# Side chains at a minibinder interface with uL18m

The target was the large ribosomal subunit protein uL18m from Amniota.

Target sequence: LPSLRLRVIRTNLHTEVLVEHRNGQVVVSASTQEWAIKQHLYSTKNVVACRSLGQVLAGRCLEAGISFVVLQMTPWEVTSQSMKELQDALTEGGVVLKEPRRIYE

Starting binder: NYPQYKTKEGLIANPIRHIRRKQRMYARLAAARAADGSKKNRKQYKDSMSDVAQQIRQLKAYLAIVLAQ

Structure prediction before any mutation:
């Protein structure tokens, strides 16, 4: 099965979460720039925004048939409350987040 | 670990079905935009259609990866 990893991009104005193949192609994403998401947010960068992104991303992953995604975050990203809420929303939505595994023959 | 015996056909069917659903959604938005005549909803239709088009492009990228496996 394809190796897919989670990435988070935060800018001054918006937050985007990506599910990305190792070849660099984004296969699922959610962003606070999207009208359907942005219209329900007070802020595009806070803990609530990150949880909403996780909820939306989980739904999109499952619709595409994606249930396993490798967590690829820096130590700084992993410890923030916003990133914890995003991860929790993903797993509550049914996406399994795994640490990178090394595979050998 | 993933089940090793899942068929390629099974893994392909989910993204294909979802692409078709999103293409129908895009077509419905385009028809609604054309029928609406109102300028007040024009930006919302445009933004929604752009979002759906991106989701279609992403699903097609995933399908291509699965097909190459």
């Amino acid at each position: 099965l394809p190796s897919l990893r989670l990435r988070v991009i935060r800018t001054n104005l918006h937050t985007e979460v990506l599910v990305e193949h190792r070849n660099g192609q984004v296969v699922v994403s959610a962003s606070t720039q999207e009208w359907a998401i942005k219209q329900h947010l007070y802020s595009t960068k806070n803990v609530v925004a990150c949880r909403s992104l996780g909820q939306v991303l989980a739904g999109r992953c499952l619709e595409a048939g994606i249930s396993f995604v490798v967590l690829q975050m820096t130590p700084w990203e992993v410890t923030s409350q916003s990133m914890k809420e995003l991860q929790d929303a993903l797993t509550e939505g049914g996406v399994v987040l795994k640490e990178p595994r090394r595979i050998y023959e | 670990n993933y089940p090793q015996y899942k068929t390629k056909e099974g893994l392909i069917a989910n993204p294909i079905r979802h692409i078709r659903r999103k293409q129908r959604m895009y077509a419905r938005l385009a028809a609604a935009r054309a029928a609406d005549g109102s300028k007040k909803n024009r930006k919302q239709y445009k933004d929604s259609m752009s979002d759906v088009a991106q989701q279609i492009r992403q699903l097609k990228a995933y399908l291509a990866i699965v097909l190459a496996q």

All structures here were computed, so every effect on binding is a prediction rather than a measurement.

## Helix 1 and the target's E63

The first mutation, H18V, replaced a binder histidine in helix 1 that lay against the target's E63 and hydrogen-bonded to it. For H18V, predicted binding was far higher. Valine kept the packing without the hydrogen bond, while the binder's R21 gained a salt bridge to E63. The smaller side chain may have let a better partner reach the glutamate. This variant became the baseline.

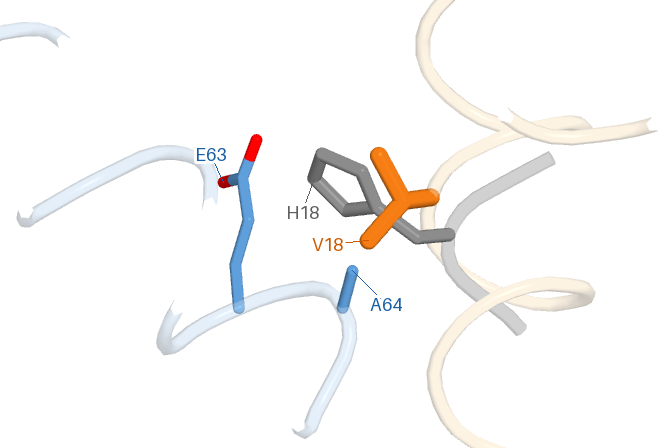
H18V beside target E63 and A64, with the old side chain gray, the new one orange and target residues blue. These views use one predicted model apiece and draw its polar contacts as dashes; some don't hold up in repeat predictions, and the text doesn't count them.

## Helix 2 along the target's strand

P15W, Q58N and I65H came together. Binder P15 had grazed target A64, Q58 had contacted V26 and V27 and hydrogen-bonded to S29, and I65 had rested on P2 and H21. This variant was predicted to be far looser than the baseline and was dropped. It had no reliable modelled placement, so contacts could not explain the loss.

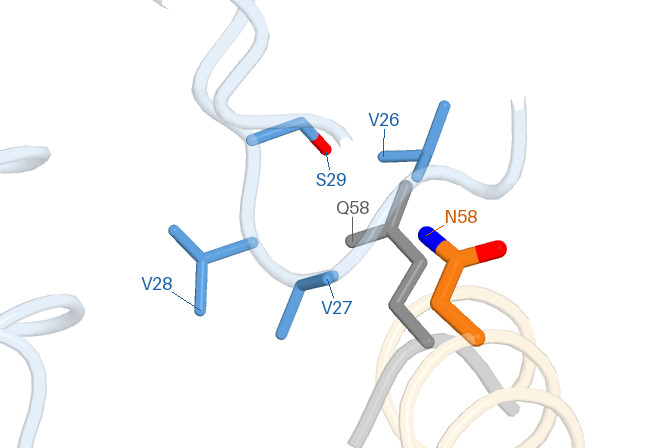
Q58N beside target V26, V27, V28 and S29.

The next variant combined Y2I, S48V and Y62M. Binder Y2 had lacked a lasting contact, S48 had brushed target W35, and Y62 had nestled against P2, V27 and I66. With these mutations, the modelled binder appeared to bind far less tightly, and the baseline stood. No dependable complex emerged. Removing an aromatic ring from a nonpolar patch was a plausible cause, though not an isolated one.

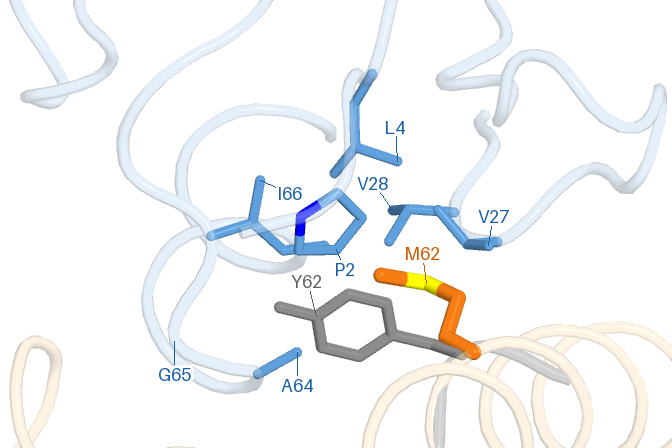
Y62M, overlaid on the baseline pose, near target P2, V27 and I66.

Y2I was then joined by R21V and Q55R. Binder R21 had formed the salt bridge to target E63, while Q55 had only skimmed E34 and R60. For this trio, predicted binding was lower, and it was set aside. I2 and V21 made no stable contacts. R55 bonded to target S29 and E34 but pressed against the positively charged R60, and binder D51 lost its hydrogen bond to the W35 backbone. Repulsion and lost bonds probably outweighed the gains.

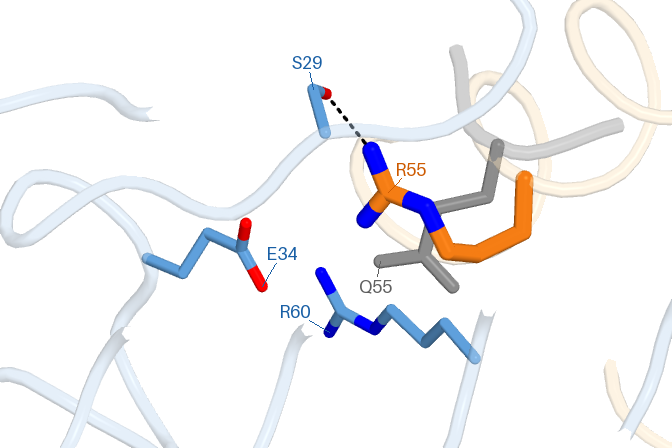
Q55R among target S29, E34 and R60.

Q58N alone shortened the binder glutamine that had touched target V26 and V27 and bonded to both the side chain and backbone of S29. It was probably indistinguishable from the baseline in computed affinity and was not kept. Asparagine retained all but the backbone bond, so a shorter amide seemed sufficient. This pointed to P15W or I65H in the earlier large loss.

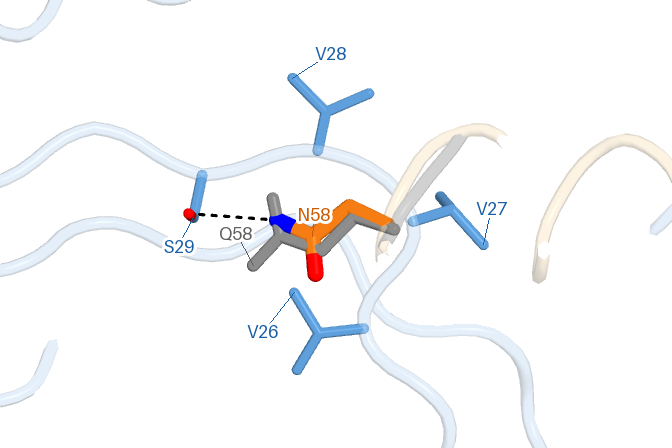
Q58N alongside target V26 through S29.

Q54Y, Y62N and Q69F followed. Binder Q54 had lightly touched target E16 and S29, Y62 had covered P2, V27 and I66, and Q69 had grazed L1 and P2. With this set, the binder was expected to bind far less tightly, so the baseline remained. The variant could not be placed with confidence. Losing Y62 was again a suspect, although the added aromatics might have contributed.

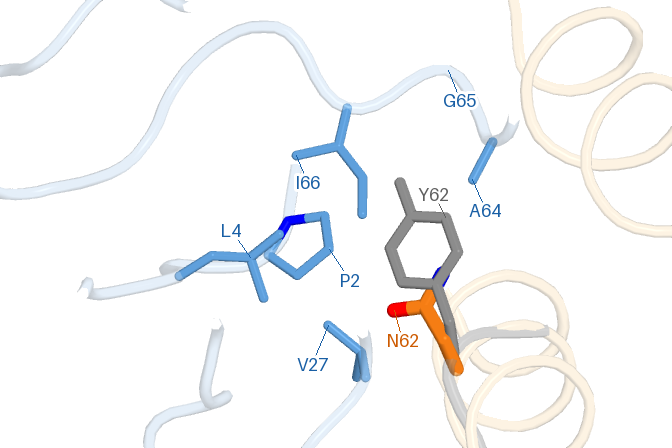
Y62N, overlaid on the baseline pose, near target P2, V27 and I66.

## The target's W35 and the binder's N-terminal loop

Q44M, S48M and S50R all lay in helix 2. Binder Q44 had leaned on target W35, S48 had scarcely reached it, and S50 had no regular partner. For this combination, predicted binding was higher, and it became the baseline. Both methionines packed against W35, while R50 just reached Q33. Flexible nonpolar side chains likely suited the broad indole ring, though none of these mutations was tested alone.

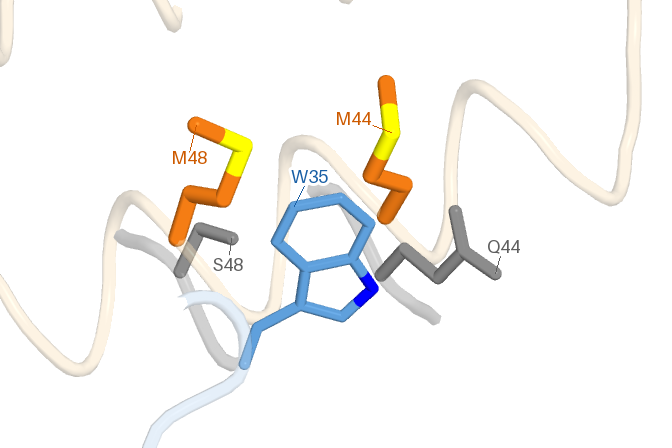
Q44M and S48M beside target W35.

Y5P changed a binder loop residue with no persistent target contact. Its predicted affinity was about that of the baseline, and it was not retained. Proline did not engage the target either, suggesting that this position mattered little to the interface.

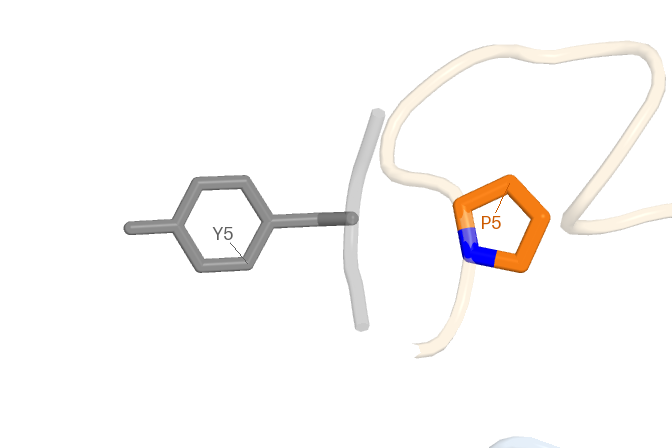
Y5P, with the old binder overlaid on the new pose and no target residue near enough to draw.

## The target's E34 loop and V27 patch

L11M, N14D and D51A came next. Binder L11 had touched target L1, and N14 had touched A64 and G65. D51 had bonded to the W35 backbone while lying against the similarly charged E34. With these mutations, the modelled binder appeared to bind less tightly, and they were discarded. M11 still met L1, D14 only brushed E63, and A51 touched E34 without the backbone bond. That loss, or the new negative charge near E63, may have outweighed any relief from repulsion.

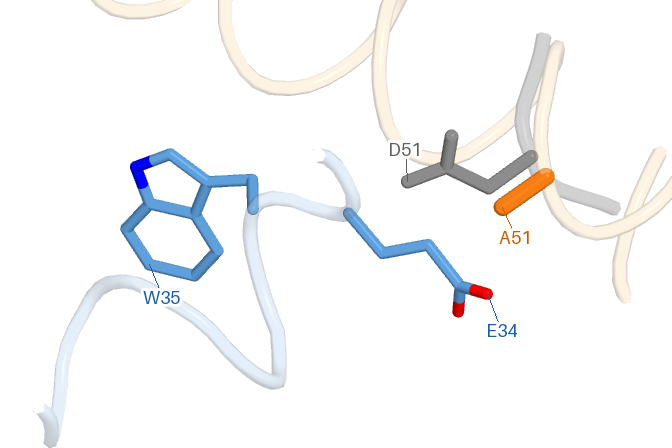
D51A beside target E34 and W35.

Y62H singled out the binder tyrosine resting on target P2, V27 and I66. For Y62H, computed binding was lower, so tyrosine stayed. Histidine held only V27, the binder shifted, and its Q69 left target P2. A smaller, more polar ring apparently covered this nonpolar patch less well, consistent with the variants carrying methionine or asparagine here.

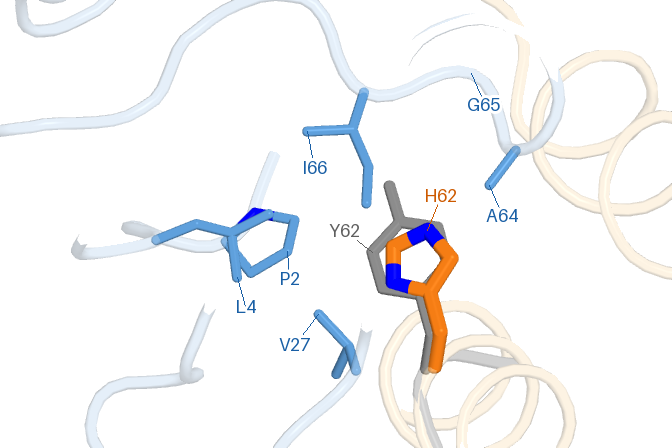
Y62H among target P2, L4, V27, A64, G65 and I66.

Another variant carried L11Y, D51F and Q69K. Binder L11 and Q69 had contacted target L1 and P2, respectively, and D51 had met E34 and the W35 backbone. It was predicted to be far looser than the baseline and was dropped. Its placement was too uncertain for contacts to explain why, although phenylalanine could not have supplied aspartate's hydrogen bond.

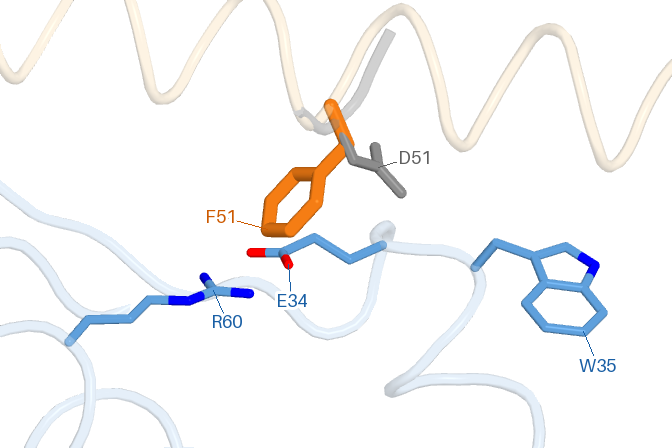
D51F, overlaid on the baseline pose, near target E34, W35 and R60.

D47N, M48A and D51H altered one stretch of helix 2. Binder D47 had no steady partner, M48 had lain against target W35, and D51 had touched E34 and bonded to the W35 backbone. With all three, the modelled binder appeared to bind about as tightly, and the baseline was unchanged. A48 lost contact, and H51 touched Q33 and E34 without the bond. N47, however, packed against W35 and bonded to the Q33 and W35 backbones, plausibly compensating from one helical turn away.

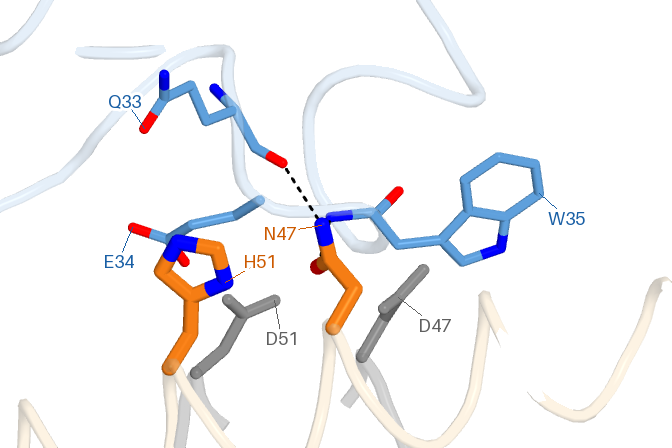
D51H and D47N beside target Q33, E34 and W35.

## Backbone contacts and the interface rim

P15L, Q58N and A61N spanned both helices. Binder P15 had only grazed target A64, Q58 had engaged V26, V27 and S29, and A61 had skimmed Q25 and V26. For this variant, predicted binding was higher, making it the baseline. L15 packed against A64, N58 touched V27 and V28 while bonding to S29, and N61 met Q25 and bonded to the V26 backbone.

The binder also shifted. Its Q4 reached target G65, and its N14 and R50 bonded to the E63 and Q33 backbones, while L11 and N14 gave up their earlier packing. Since Q58N alone had changed little, P15L, A61N or the combination probably supplied the gain.

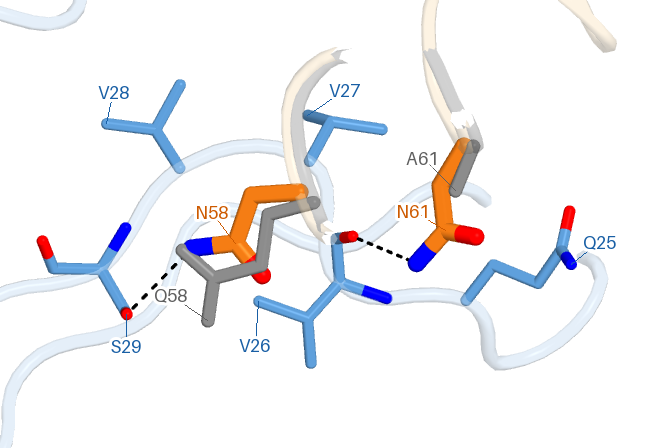
Q58N and A61N along target Q25 through S29.

N14Y, R21N and N61V replaced polar binder residues. N14 had bonded to the target's E63 backbone, R21 had paired with its charge, and N61 had touched Q25 and bonded to the V26 backbone. The variant was computed to be looser than the baseline and was not kept. Y14 preserved its bond and added packing against E63 and A64, but N21 lost the salt bridge and V61 retained only Q25. The missing polar interactions likely cost more than the packing returned.

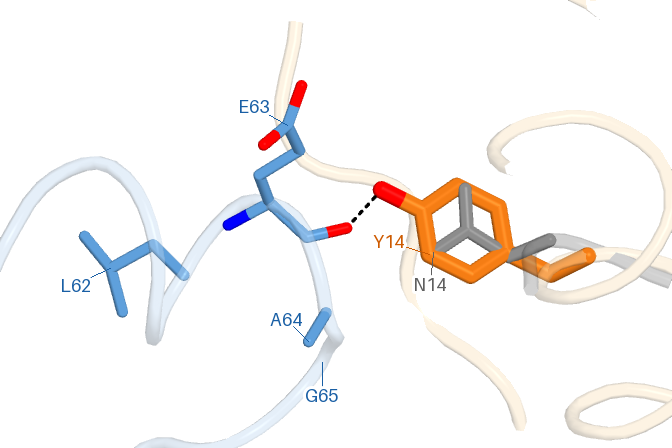
N14Y beside target L62, E63, A64 and G65.

R50K, D51V and L59S changed helix 2. Binder R50 and D51 had bonded to the target's Q33 and W35 backbones, and L59 had rested on A64. With these mutations, the binder was expected to bind less tightly, and the baseline stood. K50 disengaged, V51 kept only a contact with E34, and S59 merely brushed V27. Binder M48 also came off W35. Both lost bonds and reduced packing could have contributed.

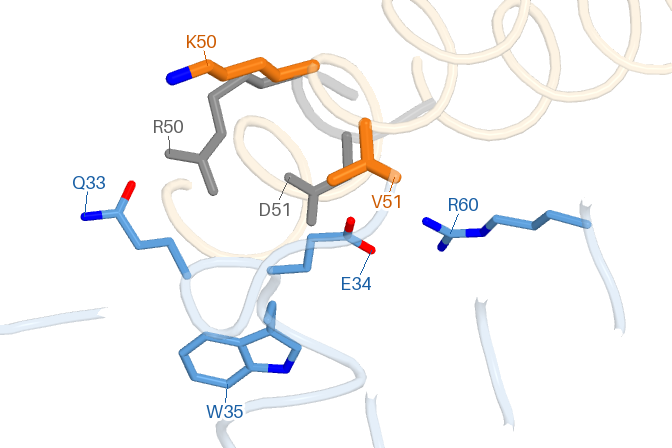
D51V and R50K near target Q33, E34, W35 and R60.

Y2P replaced a binder loop tyrosine that had no lasting target contact. For Y2P, predicted binding was steady, and the mutation was not adopted. The proline only grazed target S67 and F68, probably too lightly to matter.

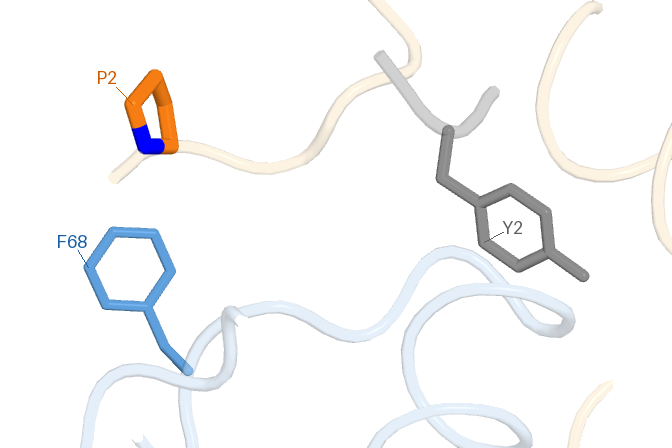
Y2P near target F68, with the old binder overlaid on the new pose.

## The whole interface

The best design carried P15L, H18V, Q44M, S48M, S50R, Q58N and A61N. It was predicted to bind far more tightly than the start, with a confidently modelled interface.

Final binder: NYPQYKTKEGLIANLIRVIRRKQRMYARLAAARAADGSKKNRKMYKDMMRDVAQQIRNLKNYLAIVLAQ

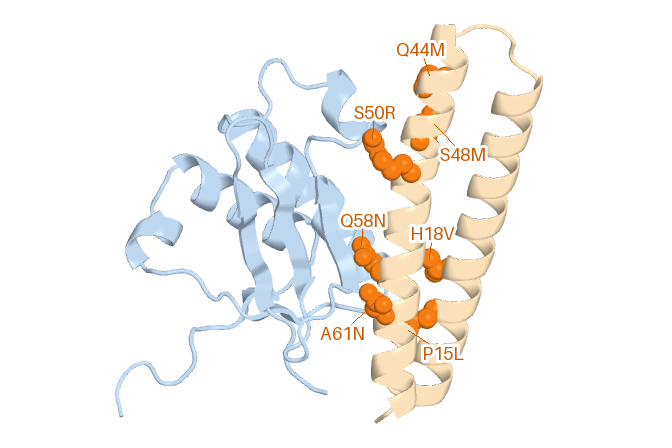
The final complex, with the target pale blue, the binder pale orange and side chains that differ from the start as orange spheres.

On binder helix 1, the predictions favored a small nonpolar valine at 18, with positive R21 and K22 pairing with target E63. On helix 2, they favored tyrosine at 62 over target V27, A64 and I66, and accepted either amide at 58 beside S29. Evidence from combined mutations also supported leucines at 15 and 59 against target A64, methionines at 44 and 48 against W35, and hydrogen-bonding side chains at 50, 51 and 61 for the Q33, W35 and V26 backbones.

The predictions argued against replacing binder Y62, and against combinations that removed R21 or gave up the bond to the target's W35 backbone without a substitute such as N47. Prolines at binder loop positions 2 and 5 made little predicted difference.